# Fitting a minibinder to a Roadblock/LAMTOR2 domain

How can a small protein grip a surface that mixes charged and oily side chains? Covering oily groups is favorable, but taking water away from a charge is costly unless it finds a partner. An 86-residue helical minibinder faces this problem on its target, a Roadblock/LAMTOR2 domain-containing protein from Saprolegniaceae.

Target sequence: MAVSSWDEASLPWAKFVEDLRVTGSHGPMFAGIIVFNPQGTVLHEEGWFNTTDAASKAALFAASTDDAMAISTIALGSDAFQVVRNDFGNLGAVGRHQRTGLLTQRSRIGVVATVIAWPHRLTTTWATMEAFGHRLRSAS

Starting binder: QLKEKELRELIKIKLLEAQNADEEEEDEIVDEMVDLADEVEDFKKFMRMMENSFKIMLKKYSGVDEEKFEKFMKKFMKKREKRKKQ

The two are predicted to dock like this:
């Protein structure tokens, strides 16, 4: 039985995102992980995103799915993430406070976003997030 | 071998991260920028790319500090010159 159109709802997201729970000598690479379905419904959230208001999460989803891609700043929680990279809707942004960053990966089954944990930076975390994005898109 | 678009993006990211960095983080970013500059055959072109990236940052983002950029550039030039003497 082929049920690929329902994999997004049945995917064990908590286990699926385990590749993003990379831990080194400085602790976890990502301070937060959030998963949206294609309609913007939150399917999974952990860490930093547990304390973020619903309006900010909706704005993040909207920015990560805006095909015009004119977004230069994403207000999320008490921070402003300045978008510096946009690879076909896959965003990279630098946080102005607490030296954080924001990364997104877009797919047919939804969007996954992470907040980078200090002292990690956008330039040292992009490859890990991009590899996850390839796995995400392959799972669809 | 980095494409010019990818190089400009990396330079912009590093300059913006440096804006928010403390001294130790700034020194790390300076080291990374020197490494990046060593991959480019035309240093004057690289310097122009750094300056142009900063001009774009000033127009696009709020809170970008020109004095911090000038300090970053001084550290960058000092570190690069020091490596060339080795």
């Amino acid at each position: 039985m082929a049920v690929s159109s329902w994999d997004e709802a049945s995917l064990p997201w908590a286990k699926f995102v385990e590749d993003l729970r990379v831990t080194g000598s400085h602790g976890p690479m990502f301070a937060g992980i959030i998963v949206f379905n294609p309609q913007g419904t939150v399917l999974h959230e952990e860490g930093w995103f547990n304390t973020t208001d619903a309006a900010s999460k909706a704005a993040l989803f909207a920015a990560s799915t805006d095909d015009a891609m004119a977004i230069s700043t994403i207000a999320l929680g008490s921070d402003a993430f300045q978008v510096v990279r946009n690879d076909f809707g896959n965003l990279g942004a630098v946080g102005r406070h607490q030296r954080t960053g924001l990364l997104t990966q877009r797919s047919r089954i939804g969007v996954v976003a992470t907040v980078i944990a200090w002292p990690h930076r956008l330039t040292t975390t992009w490859a890990t997030m991009e590899a996850f994005g390839h796995r995400l898109r392959s799972a669809s | 071998q980095l494409k010019e678009k990818e190089l400009r993006e990396l330079i912009k990211i590093k300059l913006l991260e440096a804006q928010n960095a403390d001294e130790e983080e700034e020194d790390e970013i300076v080291d990374e920028m020197v490494d990046l500059a060593d991959e480019v055959e035309d240093f004057k072109k690289f310097m122009r790319m750094m300056e142009n990236s900063f001009k774009i940052m000033l127009k696009k983002y709020s809170g970008v500090d020109e004095e911090k950029f000038e300090k970053f550039m001084k550290k960058f030039m000092k570190k690069r010159e020091k490596r060339k003497k080795q």

All structures and binding effects here are computed estimates, with no experiment behind them. Each mutant is made from and compared with the reference, the best design so far. The first reference is the starting binder, which has no reliably modeled pose. Residues belong to the binder unless marked as the target's.

## Helix 1 and the loop around position 61

Suppose I to Y at position 13 is present. Does the binder become poorer? Yes, it is predicted to. Neither version can be placed reliably on the target, so contacts cannot explain why.

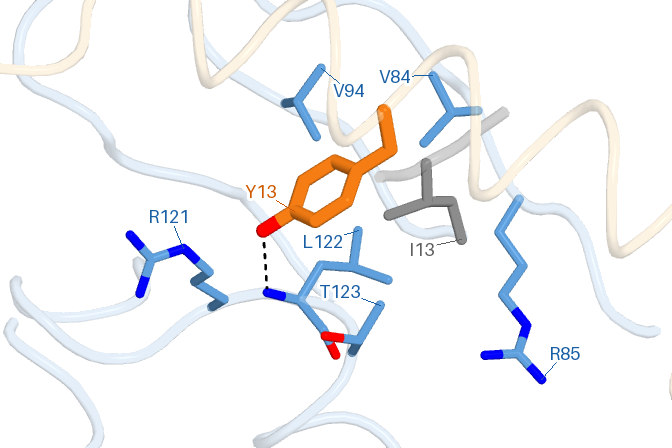
I to Y at position 13 with target V84, V94 and L122; close-ups show old side chains in gray, new ones in orange and target residues in blue. Dashes in these pictures mark polar contacts in a single prediction; the discussion ignores those that don't recur across predictions.

Is E to K at position 6 beneficial, detrimental or neutral? Beneficial, by prediction, and this mutant becomes the reference. K6 makes no lasting contact with the target, so the charge reversal may act indirectly.

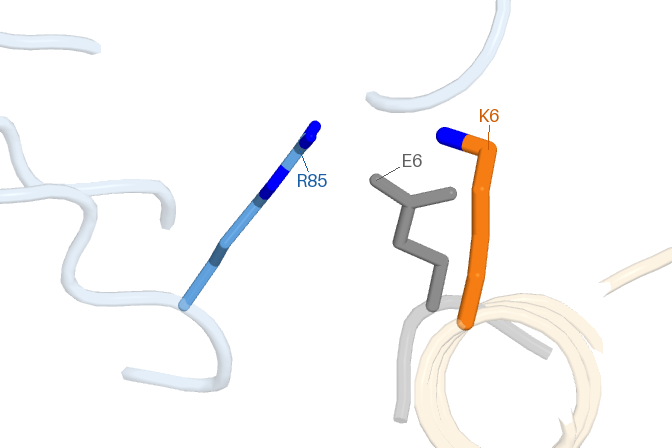
E to K at position 6, with target R85.

Do L to F at position 10 and Y to H at position 61 help or harm? They greatly harm predicted binding. In the reference, L10 has no steady partner, while Y61 rests against target Q82 and hydrogen-bonds to the backbone of target V83. The mutant has no dependable pose, and neither mutation can be blamed alone.

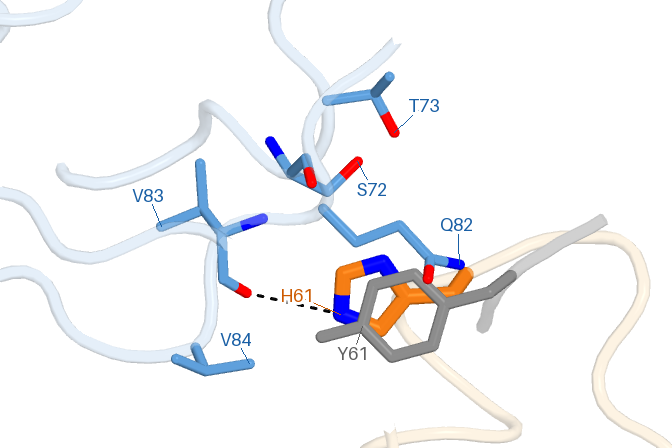
Y to H at position 61, with target Q82, V83 and V84.

With E to Q at position 17 and N to Q at position 20, is the binder poorer? Yes, much poorer in the model, and its placement becomes uncertain. In the reference, E17 forms a salt bridge with target R121, and N20 hydrogen-bonds to target R96 and the backbone of target G95. Removing the charge or lengthening the amide could upset these pairings.

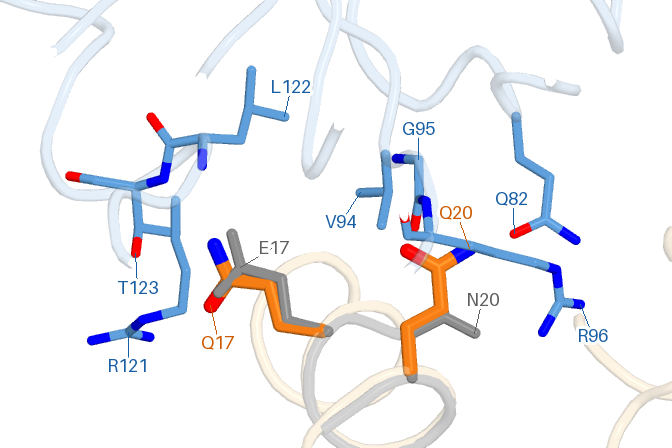
E to Q at position 17 and N to Q at position 20, overlaid on the reference pose with target G95, R96 and R121.

## Helix 2 and the loop around position 61

Which describes E to V at position 28 with S to E at position 62: beneficial, detrimental or neutral? The prediction is beneficial, and both are carried forward. Position 28 only grazes target R121 before and after. S62 just brushes target Q82, whereas E62 hydrogen-bonds to it through its own backbone and forms a salt bridge with target R96. D22 also gains a bridge to target R99. Better charge pairing is a plausible cause, though neither mutation is tested alone.

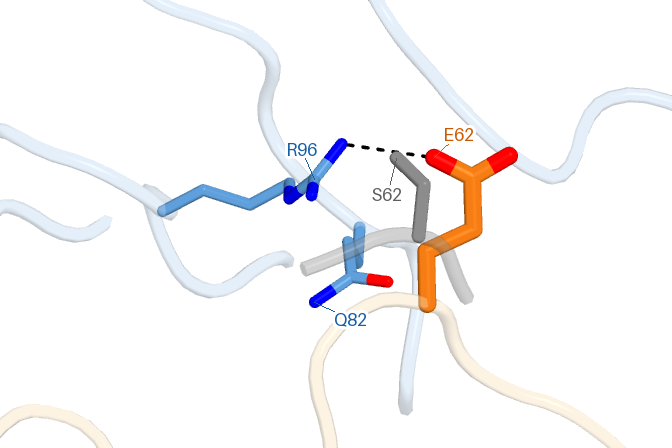
S to E at position 62, with target Q82 and R96.

Does combining K to E at position 12, E to D at position 17 and E to P at position 25 help or harm? It severely harms modeled binding, leaving no clear pose. In the reference, K12 hydrogen-bonds to the backbone of target V84, E17 engages target R121, L122 and T123, and E25 meets target R99 and W118. A reversed charge, a shorter reach or a proline in helix 2 could each be responsible.

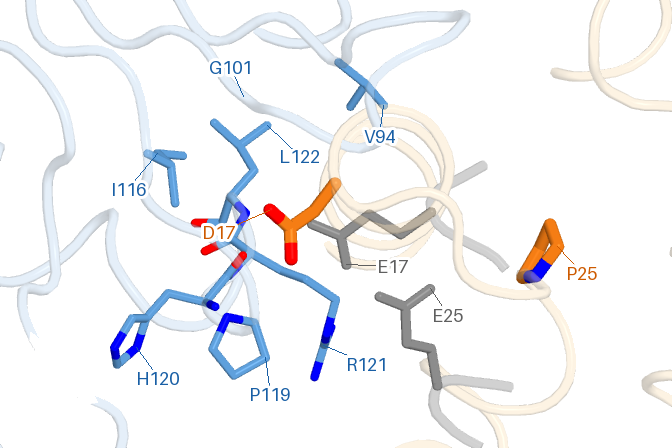
E to D at position 17 and E to P at position 25, overlaid on the reference pose with target V94, R121 and L122.

Suppose the binder has E to L at position 9, V to E at position 28 and Y to F at position 61. Is it poorer? Yes, far poorer by prediction, with no trustworthy placement. Leucine cannot keep E9's salt bridge to target R85, phenylalanine lacks Y61's hydroxyl, and position 28 regains an acid near target R121. Which difference matters is unresolved.

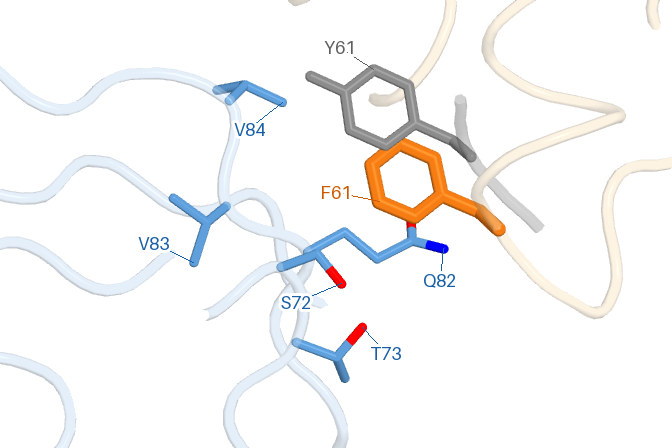
Y to F at position 61, with target Q82, V83 and V84.

Are Y to H at position 61 and M to K at position 73 beneficial, detrimental or neutral together? Detrimental, as computed, and the pose is again uncertain. Y61 lies against target Q82 and V84 in the reference, while M73, in helix 4, has no steady target partner. A charge there might disturb the binder's own fold, but the two effects cannot be separated.

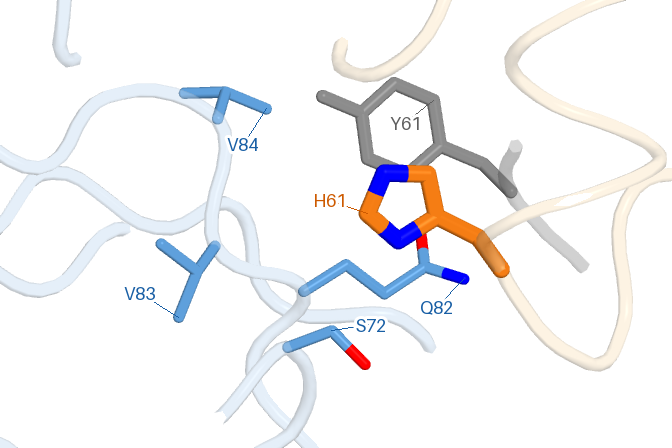
Y to H at position 61, with target S72, Q82, V83 and V84.

## The contact faces of helices 1 and 2

Do L to F at position 10, E to D at position 32 and E to H at position 39 help or harm? They help predicted binding, and all three enter the reference. L10 touches only target T123, while the larger F10 also reaches target W126. D32 preserves the salt bridge to target R121, and position 39 makes no steady contact either way. Elsewhere, I13 gains target V94 and E9 loses its bridge to target R85. Added nonpolar packing may explain the net gain.

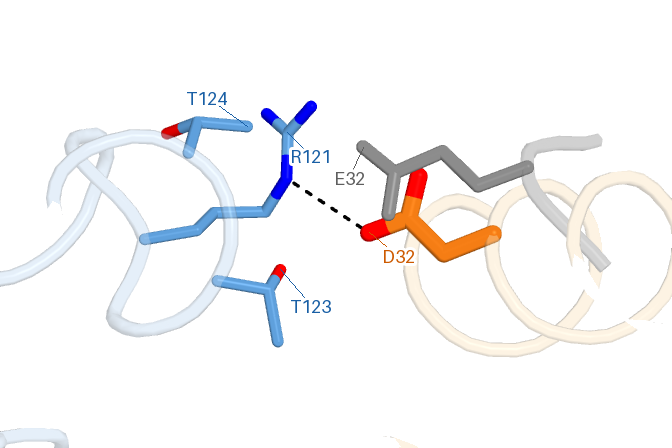
E to D at position 32, with target R121, T123 and T124.

Given K to R at position 5 and E to K at position 25, is the binder poorer? Yes, the model says so. K5's salt bridge to target D87 disappears, as does E25's to target R99, although K25 still leans on target W126's neighbor in the site, target W118. F10 also loses target W126. The broken charge pairs probably contribute.

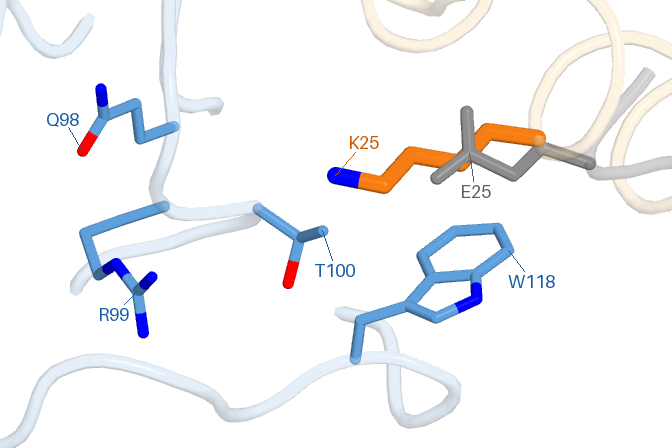
E to K at position 25, with target R99 and W118.

Is the set of F to T at position 10, E to R at position 25 and E to K at position 62 beneficial, detrimental or neutral? Strongly detrimental in the prediction, with no settled pose. It removes the ring that meets target W126 and puts positive charges where acids faced target R99 and R96. Lost packing and repulsion are both plausible.

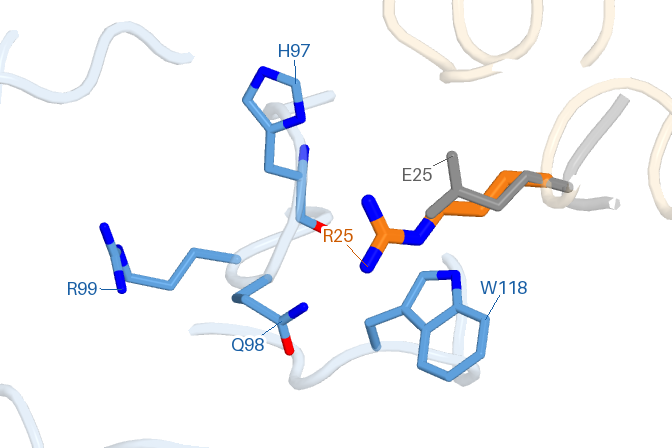
E to R at position 25, with target R99 and W118.

Do E to Q at position 9, F to S at position 10 and L to R at position 16 help or harm? They harm computed binding badly, and no reliable pose remains. In the reference, E9 lies along target R85, F10 covers target T123 and W126, and L16 meets target Q82 and V94. A small polar serine and a charged arginine probably replace the two oily side chains poorly.

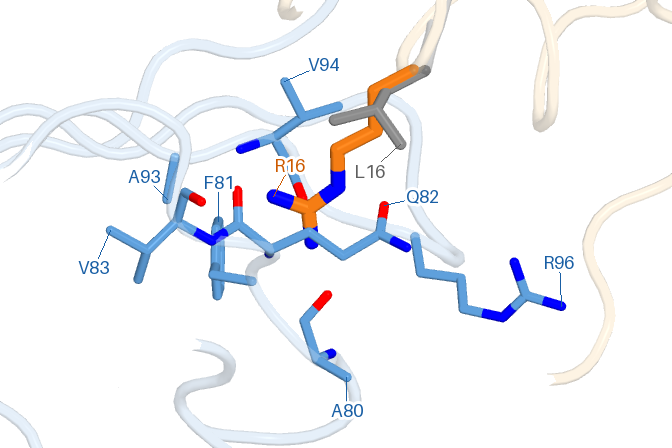
L to R at position 16, overlaid on the reference pose with target Q82, V94 and R96.

Suppose E to I at position 9 and Y to H at position 61 are present. Is the binder poorer? No, it is predicted to be far better, and it becomes the reference. I9 keeps the contact with target R85, adds target W126 and removes a negative charge near target D87. H61 gives up tyrosine's contacts with target Q82 and V83, while E62 gains a hydrogen bond to target Q82. The contacts suggest isoleucine as the main contributor, but it is not tested alone.

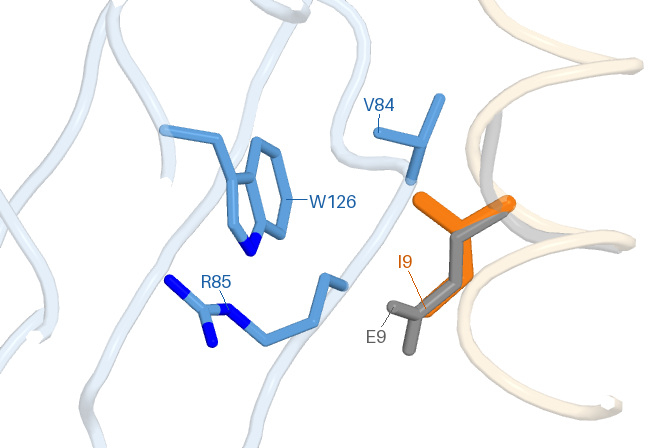
E to I at position 9, with target V84, R85 and W126.

## In and around the first two helices

Are E to L at position 26 and V to A at position 30 beneficial, detrimental or neutral? Highly detrimental, by prediction. Neither helix 2 position holds a target contact before or after, yet hydrogen bonds from N20 to target R99 and from E62 to target Q82 vanish. Altered packing within the binder is one possible cause.

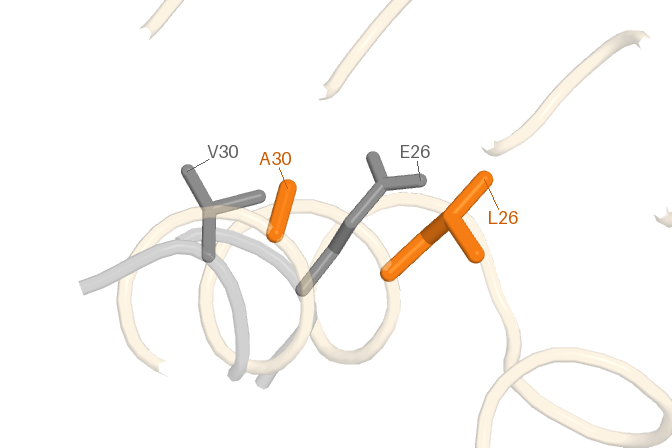
E to L at position 26 and V to A at position 30, with no target residue near enough to draw.

Do K to F at position 5, K to I at position 14 and E to T at position 62 help or harm? They greatly harm modeled binding, and the pose shifts. Position 5 has no steady partner in either design. I14 removes a like charge near target R121 but loses K14's hydrogen bond to target T123, and T62 loses E62's links to target Q82 and R96. I9 and I13 also leave target W126. These losses seem to outweigh any relief from repulsion.

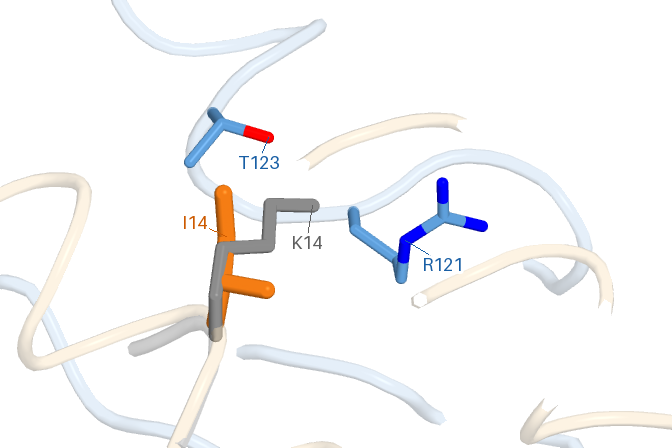
K to I at position 14, with target R121 and T123.

With A to S at position 21, is the binder poorer? Yes, far poorer as computed. A21, in the loop between helices 1 and 2, only skims target R99, and S21 makes no steady contact. That hardly explains so large a drop. However, I9 and I13 lose target W126, which suggests that this loop helps position helix 1.

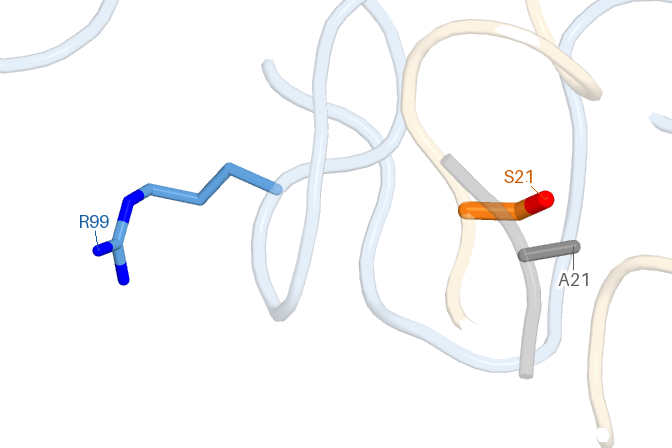
A to S at position 21, with target R99.

## The whole interface

The best design is the reference formed by E to I at position 9 and Y to H at position 61, which also inherits K6, F10, V28, D32, H39 and E62. It is predicted to bind far better than the start, with a confidently modeled interface.

Final binder: QLKEKKLRIFIKIKLLEAQNADEEEEDVIVDDMVDLADHVEDFKKFMRMMENSFKIMLKKHEGVDEEKFEKFMKKFMKKREKRKKQ

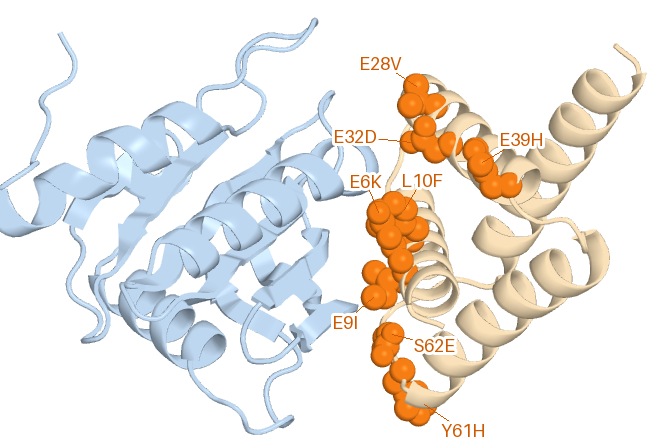
The final complex, with the target in pale blue, the binder in pale orange and side chains that differ from the start as orange spheres.

The predictions favor an oily face on helix 1. I9, F10 and I13 gather around target W126, while I13 and L16 cover target V94. On helix 2, V28 and I29 add nonpolar contact with target W118.

Around these patches, they favor acids at positions 25 and 32, paired with target R99 and R121, and hydrogen bonds from K14 to target T123, N20 to target R96 and E62 to target Q82. E17 is not among the final contacts, but both mutants that replace it fare much worse.

The predictions disfavor tyrosine at position 13 and serine at position 21, each tested alone. With less certainty, because the mutations come in groups, they also disfavor a positive charge or proline at position 25, small polar residues at position 10 and arginine at position 16. Context matters too: F10 and H61 fare badly together in an early mutant, yet both belong to the design the predictions favor most.